A nanobody against an archaeal aspartate carbamoyltransferase regulatory chain

The starting design was a nanobody that sat with its CDR2 along a strand of the target, the regulatory chain of an archaeal aspartate carbamoyltransferase. All structures and outcomes here were computed rather than measured, with each effect drawn from a comparison of predicted interfaces.

Target: MGAEKIRIVKIHDGTVIDHIRAGKALEVLKILGITGEDGNIVTLAMNITSSKIGKKDIVKVEHRFLEVEEVARIALVAPEATINLIEDFKLIKKTRVELPETITDIFRCPNQRCVTNKEREPIHSKYEVVSHTPVKLKCLYCWTIVEEQDIISQFTS

Starting nanobody: QLQLQESGPGLVKPSETLSLTCTVSGGSKSINKYTWSWIRQPPGKGLEWIGHIYSFLLNAYNPSLENRVTISVDTSKNQFSLKLSSVTAADTAVYYCARTSSLRRSGLDIEYRGQGTLVTVSS

The predicted pose of the binder on its target:
């Protein structure tokens, strides 16, 4: 017998988030607000061998469907992820993240004095992507460096 | 007042890449906050979703078209584009660009649509 792969239960309807860098699945659950109290079946597999990224985590949530804003938040903490929508055991939508050189309007700059944080008529936020793994951004207005925890804290508090 | 206009060649040879551009005029300045889609209608058939892009980050594609689809955005021109590679006669259709609502399913929820452009794949 050759090497055996971990078997993960097929889902009928819901979302499969694949190609999460190993160790990031719990951050993904936090961003989605998944605590285990919602009654949805959640499958988490960690440290699985991946031909694409070496080691990965996988999250499967039955009967949960994500809005594009939620998917965008996941993309900032798991930029290699593939988000798969399943209906009737069939993949009906596959979403890939592609980090551009600049990102606009997804979240607020953590520098409260940034011109993009003015309450009245704020300028659109804009960031240069300066690292992919982990994701790090530079605000193009105030040069504040935005790190992964700044991103996570804005969506989990 | 939002207007969408498709442009590109109406005839494409088999095995080549179909390339279309949608120009967005009027309407909101926040192009990043909407889902921009390509859809098509083959002769005598219903509408088929090709894919969409959200906030420059998220490309979603119809799995039946899988690795043949690329959607991109040029914000300086207020445009988004479709490239469909390795075309065959089955790709002959009227192609529409659209602003669609956030979709949890494959169904089409079209808020605004262009007039459409016929693309014929033929030798």
């Amino acid at each position: 017998m050759g090497a055996e792969k971990i078997r993960i239960v097929k889902i009928h309807d819901g979302t499969v988030i694949d190609h999460i860098r190993a160790g990031k699945a719990l951050e993904v659950l936090k961003i989605l607000g998944i605590t285990g109290e919602d009654g949805n079946i959640v499958t988490l597999a960690m440290n699985i061998t991946s031909s694409k990224i070496g080691k990965k985590d996988i999250v499967k949530v039955e009967h949960r469907f994500l809005e594009v804003e939620e998917v965008a938040r996941i993309a900032l903490v798991a930029p290699e992820a593939t988000i798969n929508l399943i209906e009737d055991f069939k993949l009906i939508k596959k979403t890939r993240v592609e980090l551009p050189e600049t990102i606009t309007d997804i979240f607020r700059c953590p520098n409260q004095r940034c011109v993009t944080n003015k309450e009245r008529e704020p300028i659109h936020s804009k960031y240069e992507v300066v690292s992919h793994t982990p994701v790090k951004l530079k605000c193009l207005y105030c040069w504040t460096i935005v790190e992964e925890q700044d991103i996570i804290s804005q969506f989990t508090s | 007042q939002l207007q969408l206009q498709e442009s590109g060649p109406g005839l494409v040879k088999p095995s080549e890449t179909l390339s279309l551009t949608c120009t967005v005029s009027g309407g909101s300045k926040s192009i990043n906050k909407y889902t921009w889609s390509w859809i098509r209608q083959p002769p005598g058939k219903g509408l088929e979703w090709i894919g969409h892009i959200y906030s420059f980050l998220l490309n979603a594609y119809n799995p039946s078209l899988e690795n043949r689809v690329t959607i991109s955005v040029d914000t300086s021109k207020n445009q988004f584009s479709l490239k469909l590679s390795s075309v065959t006669a089955a790709d002959t259709a009227v192609y529409y660009c659209a602003r669609t609502s956030s979709l949890r399913r494959s169904g089409l929820d079209i808020e605004y649509r262009g007039q459409g452009t016929l693309v014929t794949v033929s030798s």

Numbering is sequential along each chain and follows no antibody scheme. Binder L57, N59 and Y61 made backbone hydrogen bonds with target E98, R96 and K94, while binder L58 lay against target V71, A72 and T95. From CDR3, R104 rested on target F65 and R105 formed a salt bridge with target E87.

The first variant combined T35->W, H52->Y and N59->Q, and it scored below the start. Binder T35, in CDR1, had grazed target V68, H52 had leaned on target K93, and N59 had hydrogen-bonded to target R96 and E98. All three side chains grew, which may have crowded the interface, but no reliable pose emerged to show it.

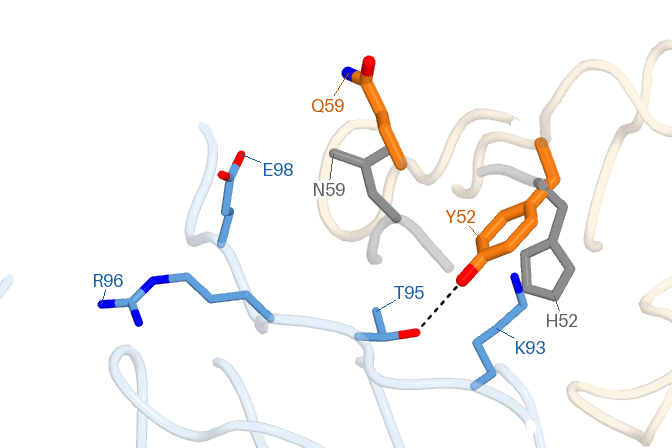
N59->Q and H52->Y near target K93, T95, R96 and E98, with old side chains gray, new ones orange and target residues blue. Throughout, dashed lines are the polar contacts of just the one model drawn; some don't hold up in repeat predictions, and the text doesn't count them.

F56->S, in CDR2, was a predicted gain and was carried forward. Both side chains only brushed target E98 and P100, so the contacts do not explain the result. Possibly a small polar residue suited this spot better than an aromatic ring with little to bury against.

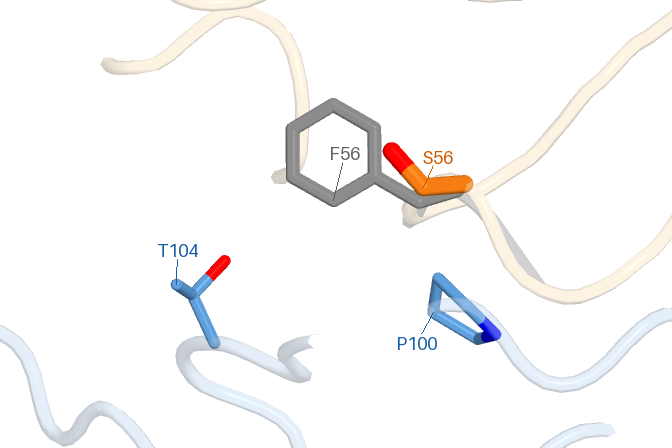
F56->S beside target P100 and T104.

S102->G with S106->T, both in CDR3, scored far below the best design so far. Binder S102 had no consistent partner, and S106 only skimmed target I92. The variant could not be placed with confidence. Glycine may have loosened the loop or branched threonine distorted it, but neither was tested alone.

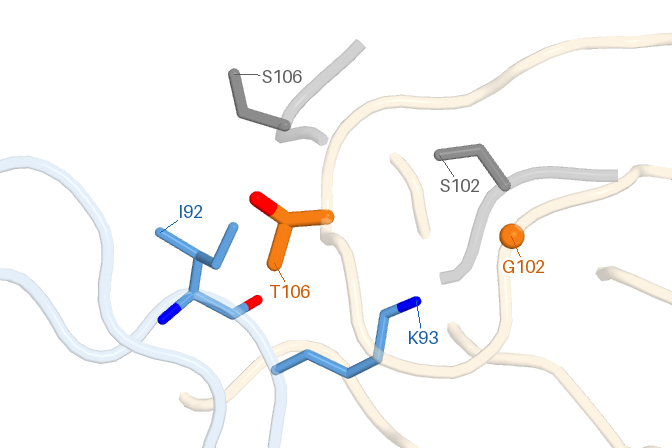
S102->G and S106->T, laid onto the earlier design's pose, near target I92 and K93.

L57->G with R104->Y gave a large predicted loss. Binder L57 had filled a hydrophobic patch of target A72, A75, V97 and L99, and R104 had covered target F65. No dependable pose remained. Removing the leucine side chain is a plausible cause, although the tyrosine may also have contributed.

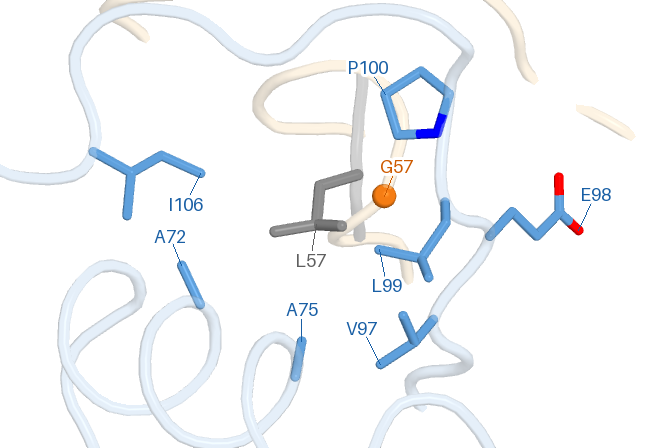
L57->G, laid onto the earlier design's pose, among target A72, A75, V97, E98 and L99.

Together, K33->R, S55->P and L58->I were computed to be strongly unfavorable. Binder K33 had lightly touched target D105 and H124, and S55 target T104 and I106, whereas L58 had nestled between the target's helix and strand at V71, A72 and T95. The new pose was uncertain. Proline restricts the backbone and isoleucine branches close to it, so either could have disturbed CDR2.

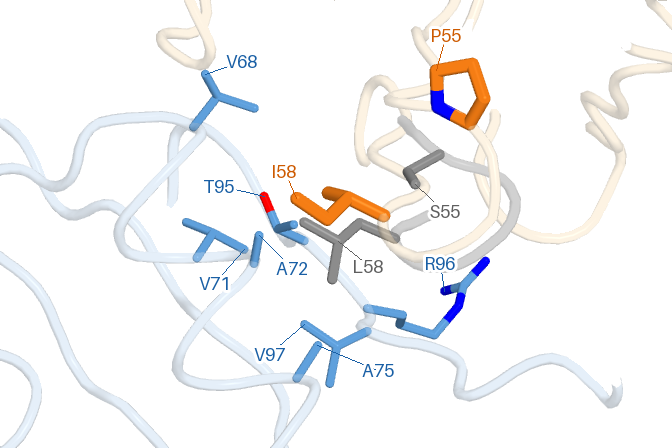
L58->I and S55->P with target V68, V71, A72 and T95.

The combination of S56->G, L58->G and R105->F scored far below the best design so far. Binder S56 had been peripheral, and in that model R105 only grazed target L85, E87 and I92. Losing the packing of binder L58 is therefore the readiest explanation, but three simultaneous mutations and an unreliable pose leave that open.

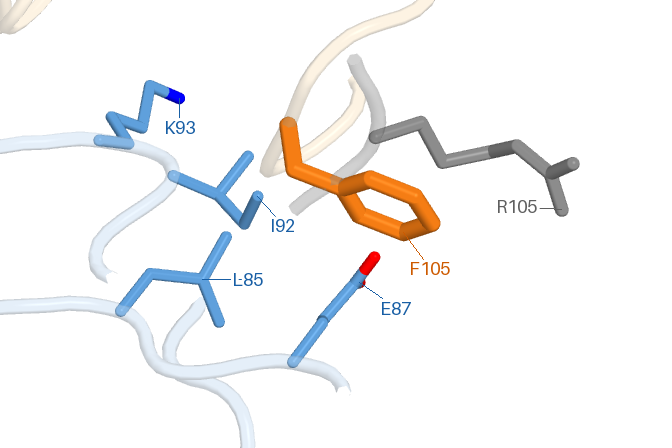
R105->F near target L85, E87, I92 and K93.

Y54->V, in CDR2, was a predicted loss. Tyrosine had lain on target V68 and A72, while valine met V68 and V71. Its neighbors shifted too: binder L57 traded target V97 and L99 for L76 and P100, and binder L58 left target A72. The smaller residue apparently reseated CDR2 on the helix, and a new hydrogen bond from binder N32 to the target T104 backbone did not compensate.

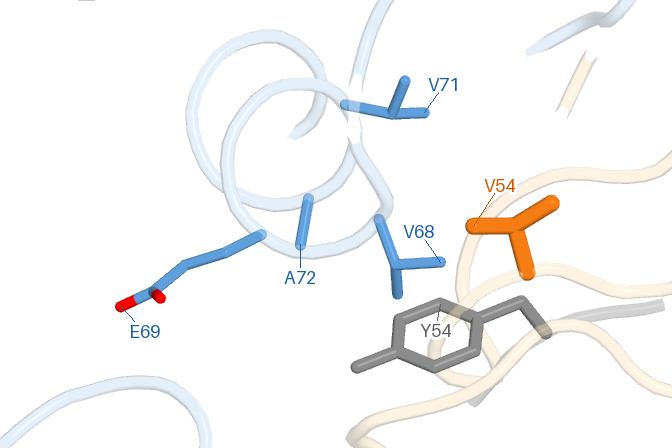
Y54->V against target V68, E69, V71 and A72.

R104->Q alone produced a large predicted loss. Arginine had rested on target F65, and with glutamine the nanobody had no trustworthy placement. Arginine's flat, charged end suits an aromatic ring, so this version of CDR3 may have relied on a contact that glutamine did not replace.

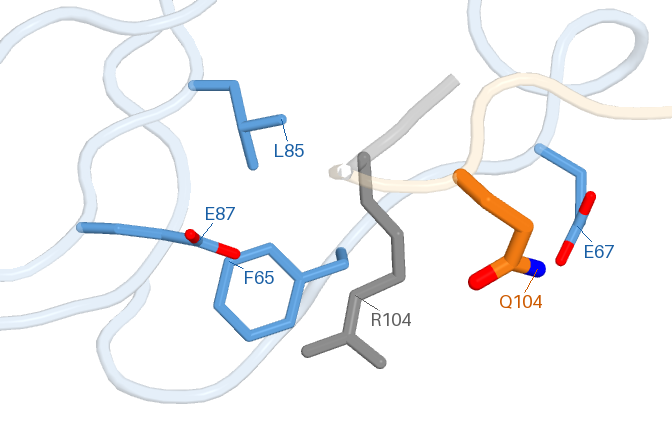
R104->Q near target F65, E67, L85 and E87.

N59->Q, now on its own, scored below the best design so far. Glutamine kept the backbone bond to target R96 and added a hydrogen bond to target E98. The contacts do not account for the loss, and they show that an extra modelled hydrogen bond need not improve a design.

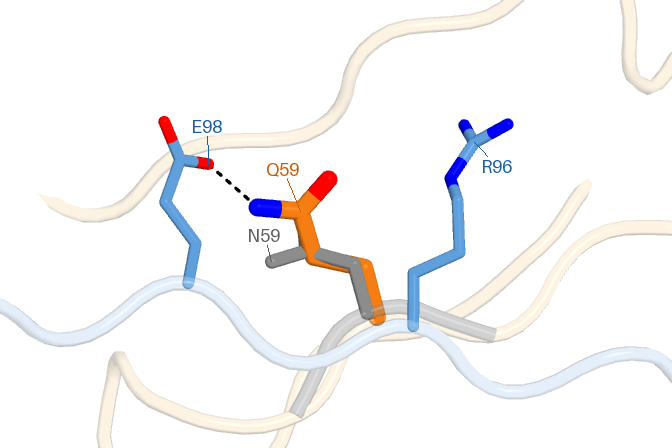
N59->Q beside target R96 and E98.

Y61->W with R104->N was computed to be favorable, and both were carried forward. Tryptophan kept the backbone bond to target K94 and the contact with R96, and it also packed against K94. A broad ring suits the long aliphatic stems of such residues. Binder N104 gave up target F65 for a backbone hydrogen bond to target K93. Nearby, binder S102 gained a backbone bond with target V68, and R105 settled against target L85. Neither mutation can take sole credit, but arginine at 104 was evidently dispensable in this setting.

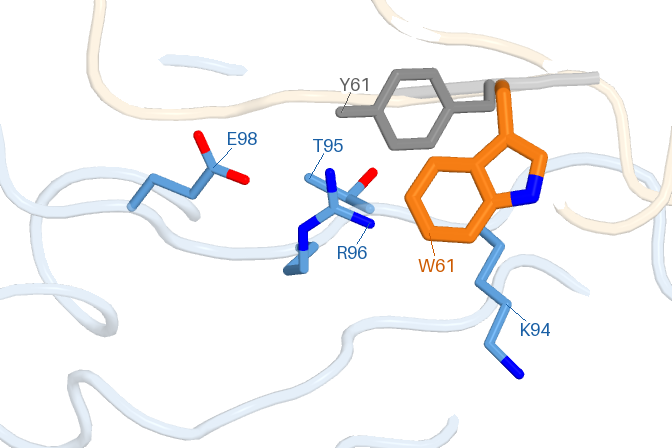
Y61->W along target K94, T95, R96 and E98.

A large predicted loss followed from R105->S. Arginine had packed against target F65 and L85 and formed a salt bridge with E87, whereas serine scarcely reached L85 or E87. Binder S106 picked up a hydrogen bond to target E87, but binder L103 lost target E67 and N104 lost its bond to target K93. The long, positive side chain probably anchored this part of CDR3.

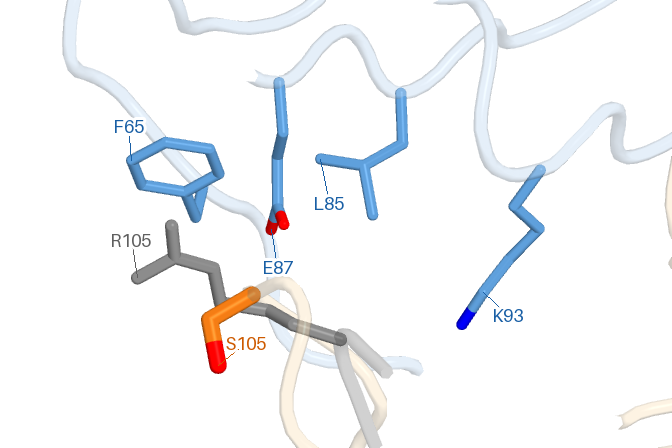
R105->S with target F65, L85, E87 and K93.

L103->Y scored about level with the best design so far and was not kept. Leucine had contacted target F65 and E67, and tyrosine retained only E67, suggesting that the F65 contact from this position mattered little.

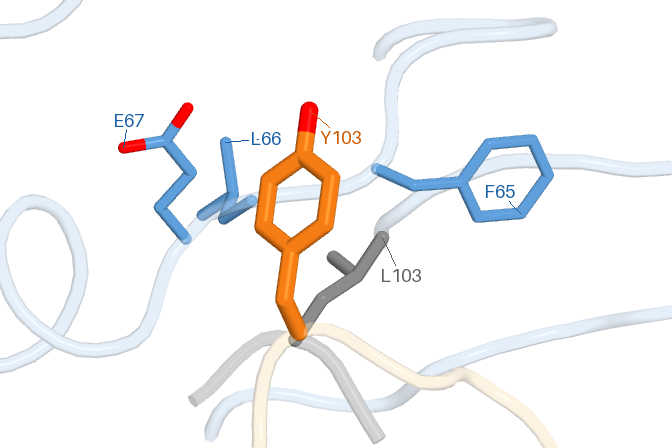
L103->Y beside target F65, L66 and E67.

Y54->F with S55->T was computed to be strongly unfavorable. Phenylalanine kept tyrosine's contacts with target V68, E69 and A72, and threonine packed against target I106 where serine had only brushed T104. The backbone bond between binder S102 and target V68 disappeared. These modest differences hardly explain so large a loss, and the missing hydroxyl cannot be separated from the added methyl.

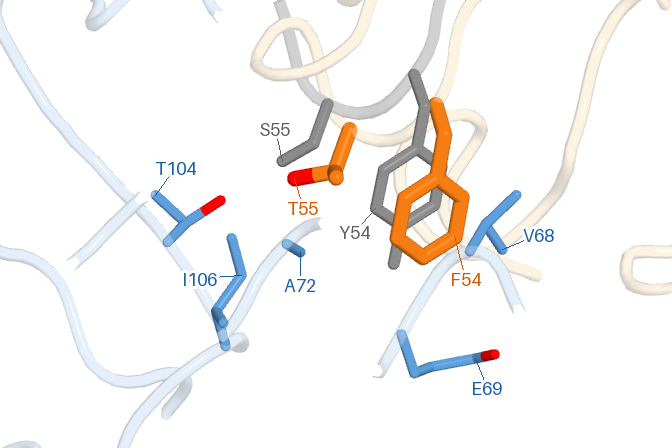
Y54->F and S55->T near target V68, E69, A72, T104 and I106.

The CDR3 mutations S102->W, L103->G and N104->P scored above the best design so far and were all kept. Position 102 exchanged its backbone bond with target V68 for one to K93, and the tryptophan packed against target V68, K93 and T95. Binder G103 gave up leucine's contacts with target F65 and E67, while P104 lay against target K93 in place of the earlier hydrogen bond. Binder H52 also gained a hydrogen bond to that lysine. Enclosing K93 may have outweighed the packing lost at target A72, P100 and L85, with glycine and proline perhaps shaping the turn.

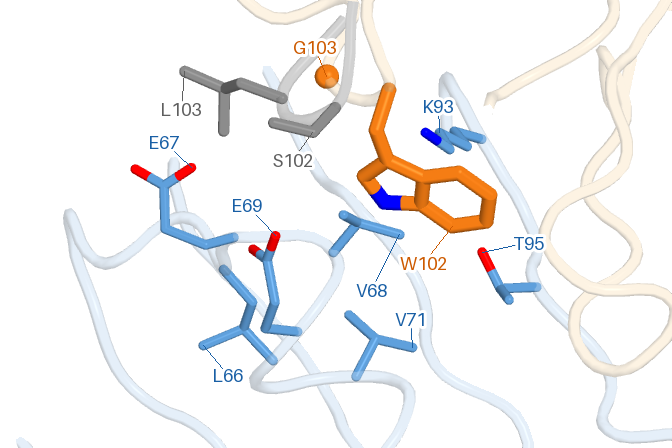
S102->W and L103->G with target E67, V68, V71, K93 and T95.

S56->R with L58->W brought a large predicted loss. Binder S56 had only skirted target E98 and P100, while L58 still sat against target V71, A72 and T95. The variant had no convincing pose. Tryptophan was probably too bulky for the leucine's site, though the arginine may share the blame.

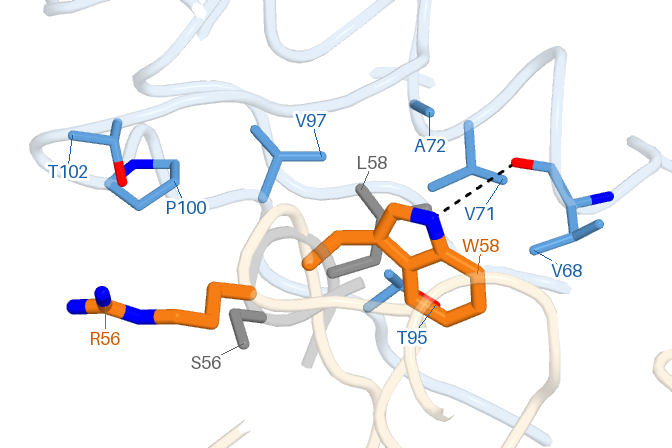
L58->W and S56->R near target V71, A72, T95, V97 and P100.

The best design overall carried F56->S, Y61->W, S102->W, L103->G and R104->P relative to the start. It scored far above the starting design, and its interface was predicted with confidence.

Final nanobody: QLQLQESGPGLVKPSETLSLTCTVSGGSKSINKYTWSWIRQPPGKGLEWIGHIYSSLLNAWNPSLENRVTISVDTSKNQFSLKLSSVTAADTAVYYCARTSWGPRSGLDIEYRGQGTLVTVSS

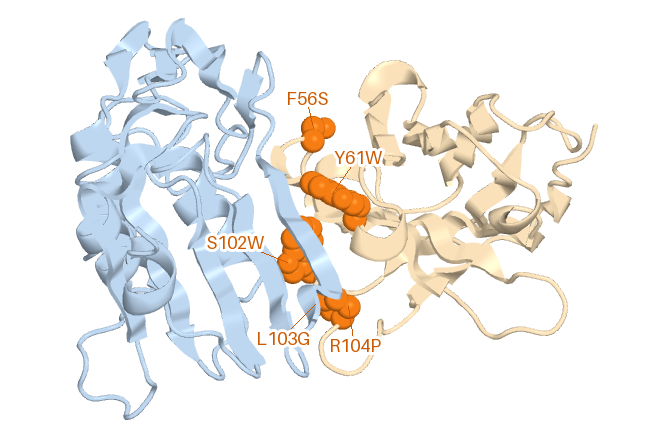
The final complex, with the target pale blue, the binder pale orange and side chains that differ from the start as orange spheres.

Against this target, the predictions favored a CDR2 whose backbone at 57, 59 and 61 paired with target E98, R96 and K94. They favored leucines at binder 57 and 58 for the hydrophobic surface between helix and strand, tyrosine at 54 against target V68, serine over phenylalanine at 56, and asparagine over glutamine at 59. In CDR3, arginine at 105 supplied the reach and charge for salt bridges with target D13 and E87. Binder W61 along the strand, and W102, G103 and P104 around target K93, were favored as parts of combinations.

The single changes to avoid, on these predictions, were shrinking binder 54 or 105, lengthening 59, and putting glutamine at 104 in the original loop. Every combination that altered 55 or replaced either leucine at 57 or 58 was also strongly disfavored, although none isolated those positions.